The target was 6-carboxy-5,6,7,8-tetrahydropterin synthase from a Rhodothermales bacterium.

Target sequence: MRVAKDFGWEAAHRLPHHAGLCSNLHGHSYRMTVEMEGEPDEHGIVIDFQDIKAVIKPLIDEWDHSTLVSKDDIELLGAVRKLGDRHVVIPCESTAENLCVIVADYVRHNGSDVLEKHAITSMRIRIQETGSCFAEHEVMLT

Starting nanobody, numbered straight along the chain: DVQLVESGGGLVQPGGSLRLSCAASESIVGIIEMAWYRQGPGEQRELVAVIFLPTITEYADSVKGRFTISRDNAKNMVYLLMSNLRPEDTAVYYCNRADRDPWGQGTQVTVSS

Predicted starting complex, target first:
């Protein structure tokens, strides 16, 4: 049985090594689906959505209305610091693919008690930057 | 604003060890980057160690293999375990998130024979 919860945030980023227009600083209304796979308990519950929300919300609150800055993008980092703007430094390029991996690793580490309590067998992260494109990452937990 | 308070500094002989602690006033669980910086006498502040997520770490070349950064999100703590200390490690050590104002007071580490 699979259950999912949706999240959203507003953020700016750029991909400085990209050949197209994504090399310019721009924003997205990000949409994320976090999907968990497991068996329903005696009350028909796979996992409590409030528990998933409690694990993920601190991360999304840090990303919301922020510029996502790769640690290696020295120019953008300098610019956001000069402006005093809200930003988050990440260890890689801010591709949707990489953001999926970051979220999955975060949930595996900070949500491990909830995942184990409910014997969750897999997790899938899907991130949409636009309505037409998404990246998706699946992690086997057992 | 998250306030960060550094502690655990002191006077130590070359080859000694110290563990620095950084206490946060609020939850750090959602904060991707936490880091230790240091500033020696008359020097600019420099990055020493960074932890992204609970397990991804990076170090300045001058401290690789001697220093270990870690974090305990449940306790709202970030740590720097320093071993095999050298006189050039003498500095005020600061904990910070993404190199942002305001900075804490730091904790003095002095390595001398």

Every structure and every effect on binding described here was predicted by computer, and none was measured.

## Design 1: R100Y

We began in the binder's CDR3 with the swap R100Y. The arginine lay against the target's strand residue H87 and hydrogen-bonded to its backbone. Set against the starting design, our baseline, the variant was a weaker predicted binder.

Tyrosine still rested on H87, but the hydrogen bond was gone, which may explain the loss. The baseline stayed as it was.

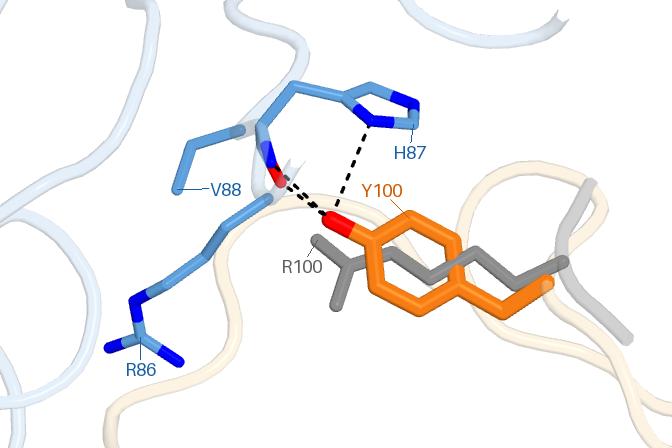
R100Y beside target residues R86, H87 and V88, with the old side chain in gray, the new one in orange and the target's residues in blue. Here and below, any dashes link polar atoms that lie close in one sampled model; the text counts only contacts that most of the models share.

## Design 2: E58W

Next came E58W in CDR2, where the binder's glutamate touched K71 on a target loop and formed a salt bridge with it. Carrying this swap, the binder made a weaker modelled interaction than the baseline did.

Tryptophan found no lasting contact with the target. The lysine had lost its negatively charged partner, and a large neutral ring apparently offered nothing in return.

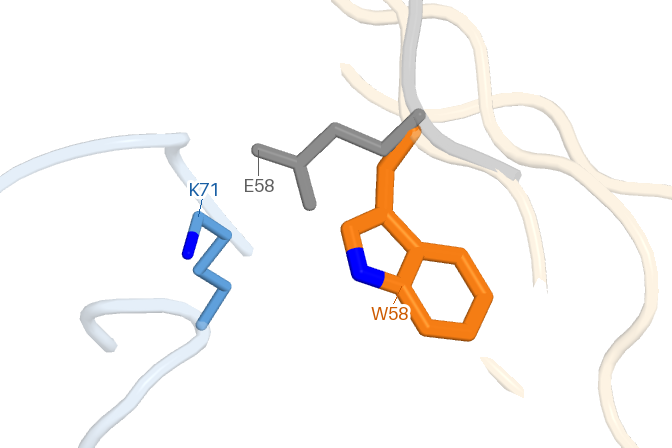
E58W with the target's K71.

## Design 3: F52H and R97F

This design paired F52H in CDR2 with R97F in CDR3. The binder's F52 nestled against target residues K71, V89, I90 and P91, while its R97 made a salt bridge to the target's helical E62. The prediction marked the pair as probably a much worse binder.

No reliable bound arrangement emerged, so there were no new contacts to read. One swap put a more polar ring on a largely greasy patch and the other removed a charge pair. Either could have been responsible.

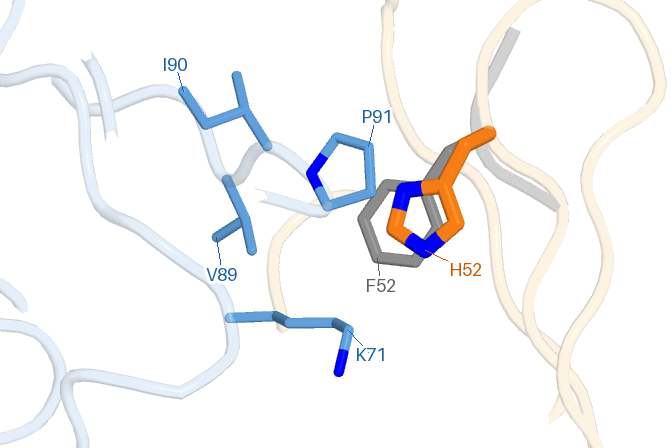
F52H, laid onto the earlier design's pose, with target residues K71, V89, I90 and P91.

## Design 4: G30R

Over in CDR1, the swap was G30R. The binder's glycine only grazed the target's helical residues P58, L59, E62 and Y106. For this variant, the computed strength of binding shrank sharply.

You might have expected arginine to reach for the target's E62, but the binder could not be placed with any certainty. Perhaps there was no room for a side chain, or the loop needed a backbone shape that glycine adopts most easily.

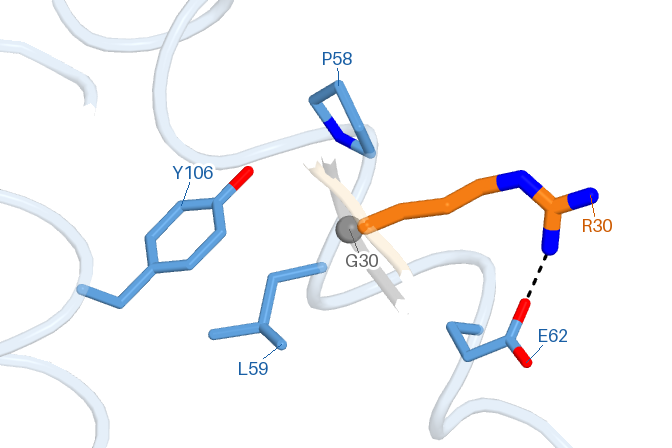
G30R among target residues P58, L59, E62 and Y106.

## Design 5: I32F and R100Y

Here I32F in CDR1 came together with R100Y. The binder's I32 sat against the target's hydrophobic L59, V88 and I90, and R100 held on to the target's H87. With both swaps, predicted affinity fell far below the baseline.

The modelled complex was too uncertain to interpret. R100Y alone had done less harm, which suggested that the bulkier ring at position 32 added to the damage, although I32F was not tried by itself.

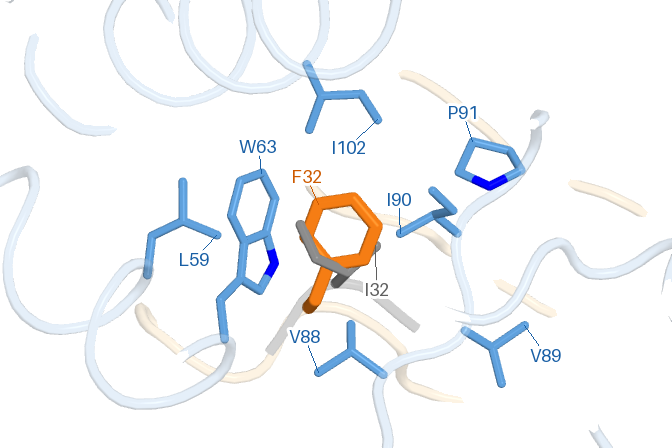
I32F with surrounding target residues, including L59, V88, I90 and I102.

## Design 6: F52L

F52L changed only the binder's phenylalanine, the ring lying across the target's K71, V89, I90 and P91. Compared with the baseline, this variant was predicted to be a far weaker binder.

It had no dependable pose on the target. Leucine is hydrophobic too, so greasiness alone seemed insufficient. The broad, flat face of the ring probably mattered.

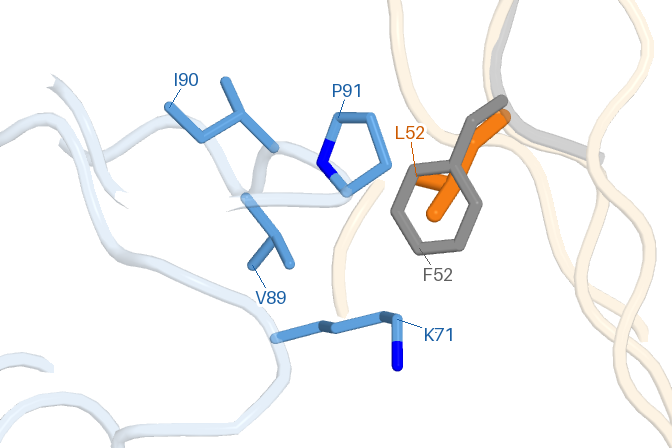
F52L near the target's K71, V89, I90 and P91.

## Design 7: F52D and I56F

Then came two CDR2 swaps, F52D and I56F. Both original residues touched the target's P91, and the binder's F52 also covered K71, V89 and I90. With this pair, the computed interaction was much weaker than the baseline's.

How the variant might sit remained unresolved. Aspartate could in principle pair with the target's K71, but it would also bring a charge onto nonpolar surface. That was a plausible cost, though we could not separate it from any effect of I56F.

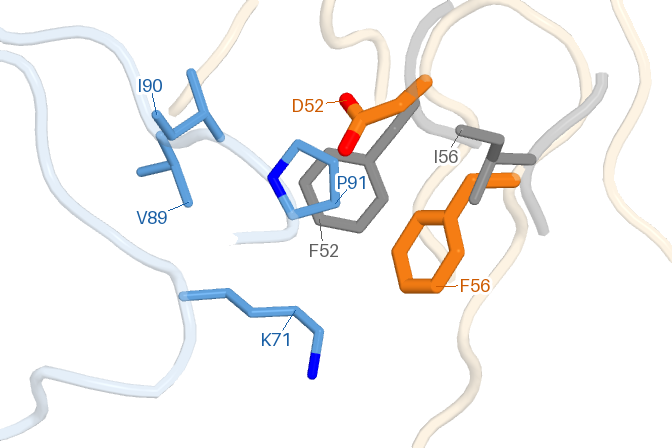
F52D and I56F with target residues K71, V89, I90 and P91.

## Design 8: G30L

G30L put a hydrophobic side chain where the binder's glycine skimmed the target's P58, L59, E62 and Y106. The computed verdict was that this was probably a far poorer binder.

Once again, no trustworthy pose was found. A charged side chain and a greasy one had now fared alike, pointing to limited space or backbone geometry as the likely constraint.

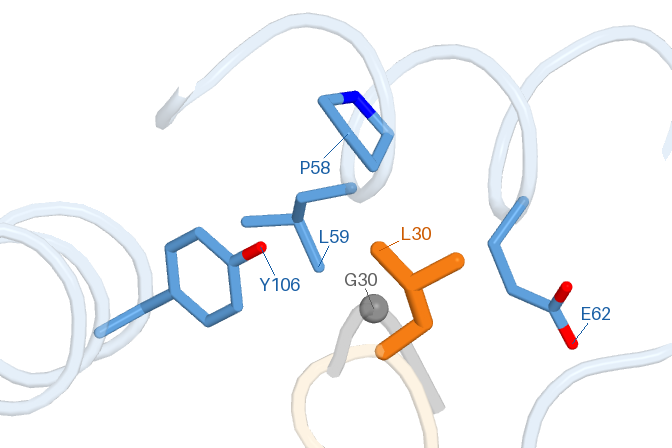
G30L beside the target's P58, L59, E62 and Y106.

## Design 9: F52T

With F52T, a small polar residue replaced the binder's ring on the target's K71, V89, I90 and P91. The predicted strength of binding dropped steeply from the baseline.

The variant settled into no convincing position. Threonine was presumably too short to cover the patch, and its hydroxyl was a poor match for nonpolar neighbours.

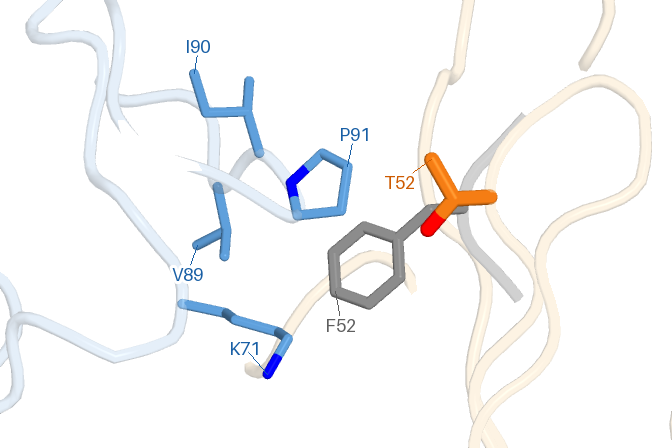
F52T with K71, V89, I90 and P91 of the target.

## Design 10: F52I and R100T

This design combined F52I with R100T. The binder's F52 covered the target's K71 and V89 through P91, and R100 bonded to the target backbone at H87. Modelled affinity was greatly decreased relative to the baseline.

With the pose in doubt, we had no contacts to inspect. Both swaps shortened side chains that touched the same target strand, and this design could not tell us how much each cost.

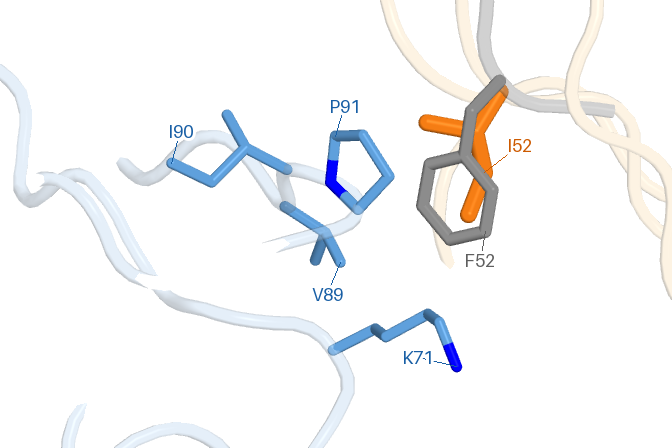
F52I alongside target residues K71, V89, I90 and P91.

## Design 11: F52I

Now F52I was made alone, again replacing the binder's ring against the target's K71, V89, I90 and P91. Next to the baseline, the variant was expected to be a much weaker binder.

It also lacked a credible pose, so the previous loss had not required R100T. Like leucine, branched isoleucine apparently could not stand in for the flat ring.

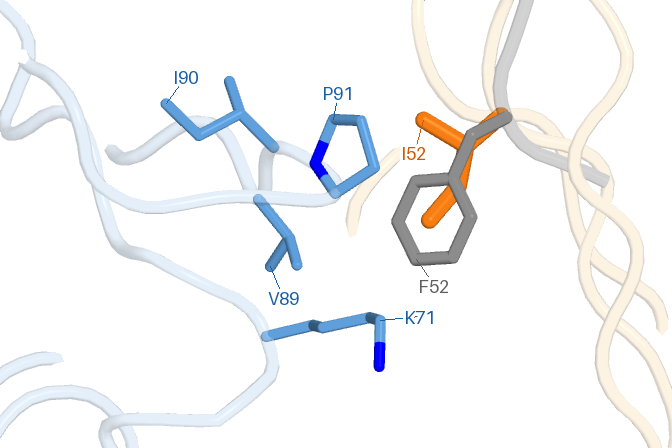
F52I as a single swap, with the target's K71, V89, I90 and P91.

## Design 12: M34L and A98V

The next pair was M34L in CDR1 and A98V in CDR3. The binder's M34 had no regular contact with the target, while the backbone of A98 hydrogen-bonded to the target's helical R81. Carrying both swaps, the binder formed a stronger predicted interaction than the baseline, and this design became the new baseline.

L34 likewise made no steady contact. V98 leaned on the target's V89 and no longer bonded to R81. The binder's D99 took up a backbone hydrogen bond to R81 and touched the target's L77, and the binder's D101 gained a salt bridge to R81.

Valine may have settled CDR3 into a better fit, but leucine could have helped from within the nanobody. Neither swap could be credited alone.

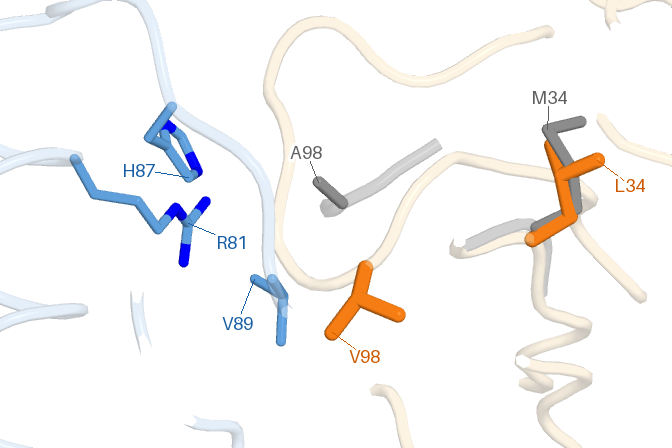
A98V and M34L, with target residues R81, H87 and V89.

## Design 13: V98Q

On that new baseline, V98Q replaced the binder's valine, which lay against the target's V89. The prediction called this a probably neutral change, and we kept valine.

Glutamine touched the target's V88 and V89. It hydrogen-bonded to H87, to the backbones of H87 and V89, and through its own backbone to R81. Meanwhile, the binder's I31, E33 and D99 lost their packing on the target's E62, V89 and L77, respectively. The gains and losses may simply have cancelled.

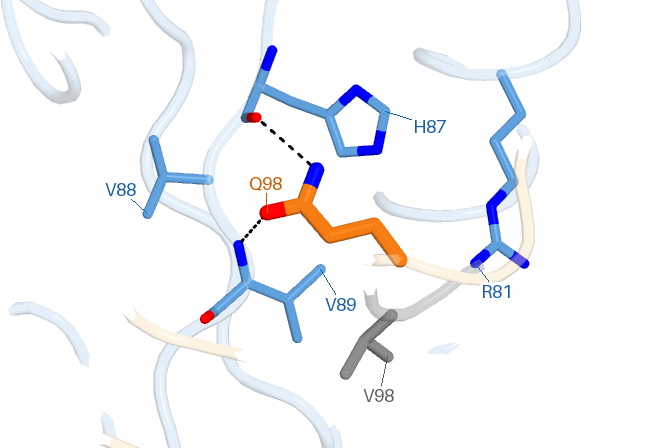
V98Q with the target's R81, H87, V88 and V89.

## Design 14: I32W

Back in CDR1, I32W enlarged a binder residue that, in the current baseline, rested on the target's V88. For this variant, the modelled strength of binding shrank greatly.

Tryptophan did reach the target's L59, V88, P91 and I102, and it hydrogen-bonded to the backbone of V89. But the binder's V29 came away from the target's P58, and I31 from E62. The big ring probably pushed CDR1 off the helix, a reading that also fit the earlier design containing I32F.

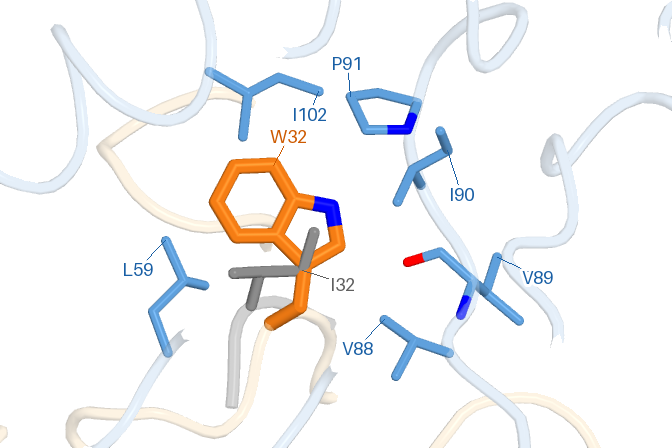
I32W among target residues L59, V88, V89, I90, P91 and I102.

## Design 15: P54G

P54G removed a CDR2 proline that lay against the target's helical D105 and H109. Computed affinity roughly matched the baseline, so the swap was not carried forward.

Glycine only brushed H109, and the binder's I31 lost its contact with the target's E62. Those losses did not explain the level result, though it suggested that the proline contributed little.

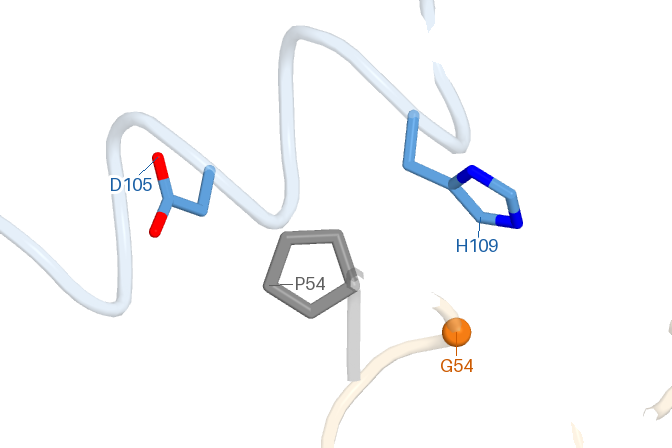
P54G next to the target's D105 and H109.

## Design 16: F52M and R100L

Here the swaps were F52M and R100L. The binder's F52 still spanned the target's K71, V89, I90 and P91, and R100 still touched and bonded to the target's H87. Against the baseline, this was a far weaker predicted binder.

No well-defined complex emerged. Flexible methionine may have been a poor substitute for the ring, and leucine's side chain cannot hydrogen-bond, but their effects could not be separated.

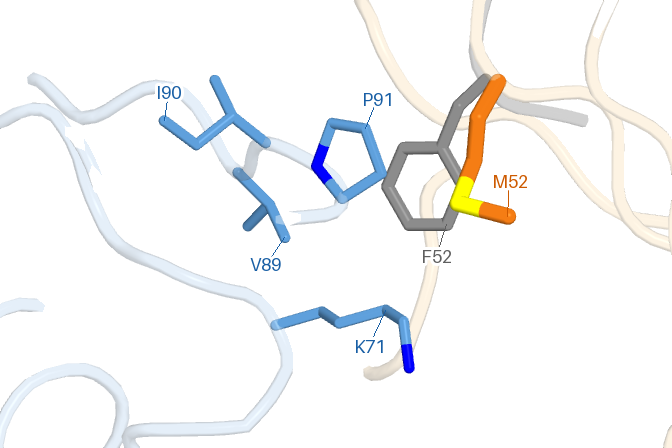
F52M with target residues K71, V89, I90 and P91.

## Design 17: R100H

R100H changed the CDR3 arginine that lay on the target's H87 and hydrogen-bonded to its backbone. With histidine there, the binder's computed interaction was stronger than the baseline's, and this became the new baseline.

Histidine kept both the packing and the hydrogen bond, whereas tyrosine had kept only the packing. Since the contacts were unchanged, they did not explain the gain. Possibly a shorter, less flexible side chain held the same bond at lower cost.

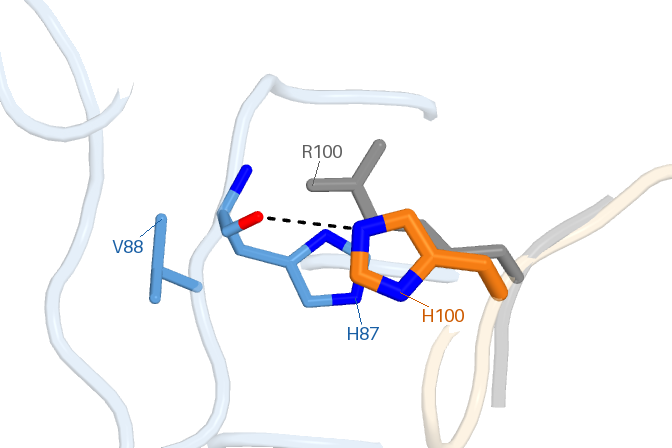
R100H beside the target's H87 and V88.

## Design 18: E33W and F52Y

This design joined E33W in CDR1 with F52Y in CDR2. The binder's E33 touched the target's V88 and V89 and hydrogen-bonded to the V89 backbone, while F52 covered K71, V89, I90 and P91. The modelling marked the pair as probably a much worse binder, and the baseline stood.

W33 occupied the patch that F52 had held, leaving Y52 with only P91. The backbone bond to V89 disappeared, as did the binder's E58 salt bridge to K71 and the packing of I32 on V88 and D99 on R81. The two rings seemed to compete for one surface, so we could not judge tyrosine alone.

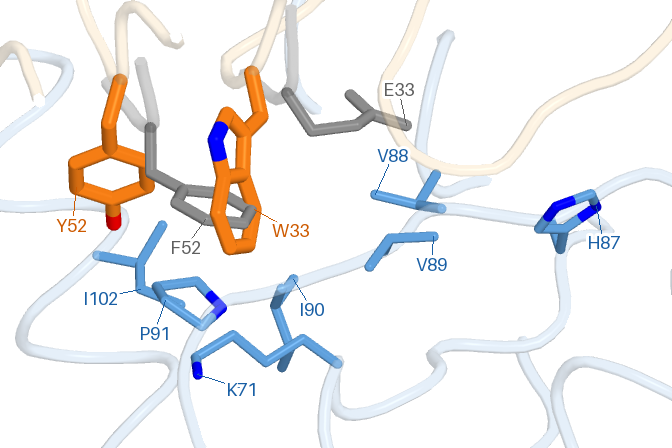
E33W and F52Y with nearby target residues, including K71, V88, V89, I90 and P91.

## The resulting nanobody

Design 17 was the best overall, carrying M34L, A98V and R100H. It was predicted to bind far better than the starting nanobody, and its interface was modelled with confidence.

Final sequence: DVQLVESGGGLVQPGGSLRLSCAASESIVGIIELAWYRQGPGEQRELVAVIFLPTITEYADSVKGRFTISRDNAKNMVYLLMSNLRPEDTAVYYCNRVDHDPWGQGTQVTVSS

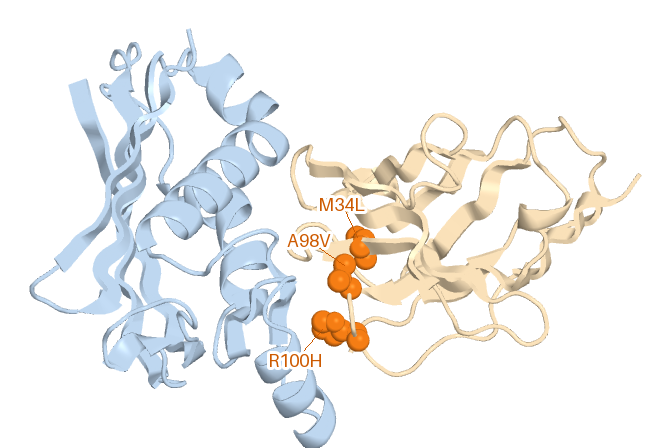
The whole final complex, with the target in pale blue, the binder in pale orange and the side chains that differ from the start as orange spheres.

## What this target wants

The predictions favored a binder that covered the target's strand from H87 to I90 and held on to the charged residues around it. They favored phenylalanine at binder position 52, across V89, I90, P91 and K71, with an acidic residue at 58 to pair with K71. In CDR1, they favored glycine at 30 and the modest bulk of isoleucine at 32.

In CDR3, they favored a compact side chain at 100 that could hydrogen-bond to the target's H87 backbone, with histidine the best tried. Valine and glutamine served about equally at 98, alongside L34. The best design also paired the binder's D99 and D101 with the target's R81, and R97 with E62, though none of these was tested alone. The binder's P54 appeared dispensable.

What the predictions argued against was replacing F52 with a smaller or non-aromatic residue, adding a large side chain at 30, giving up the K71 salt bridge or the H87 hydrogen bond, and crowding big rings into position 32, or into 33 and 52 together.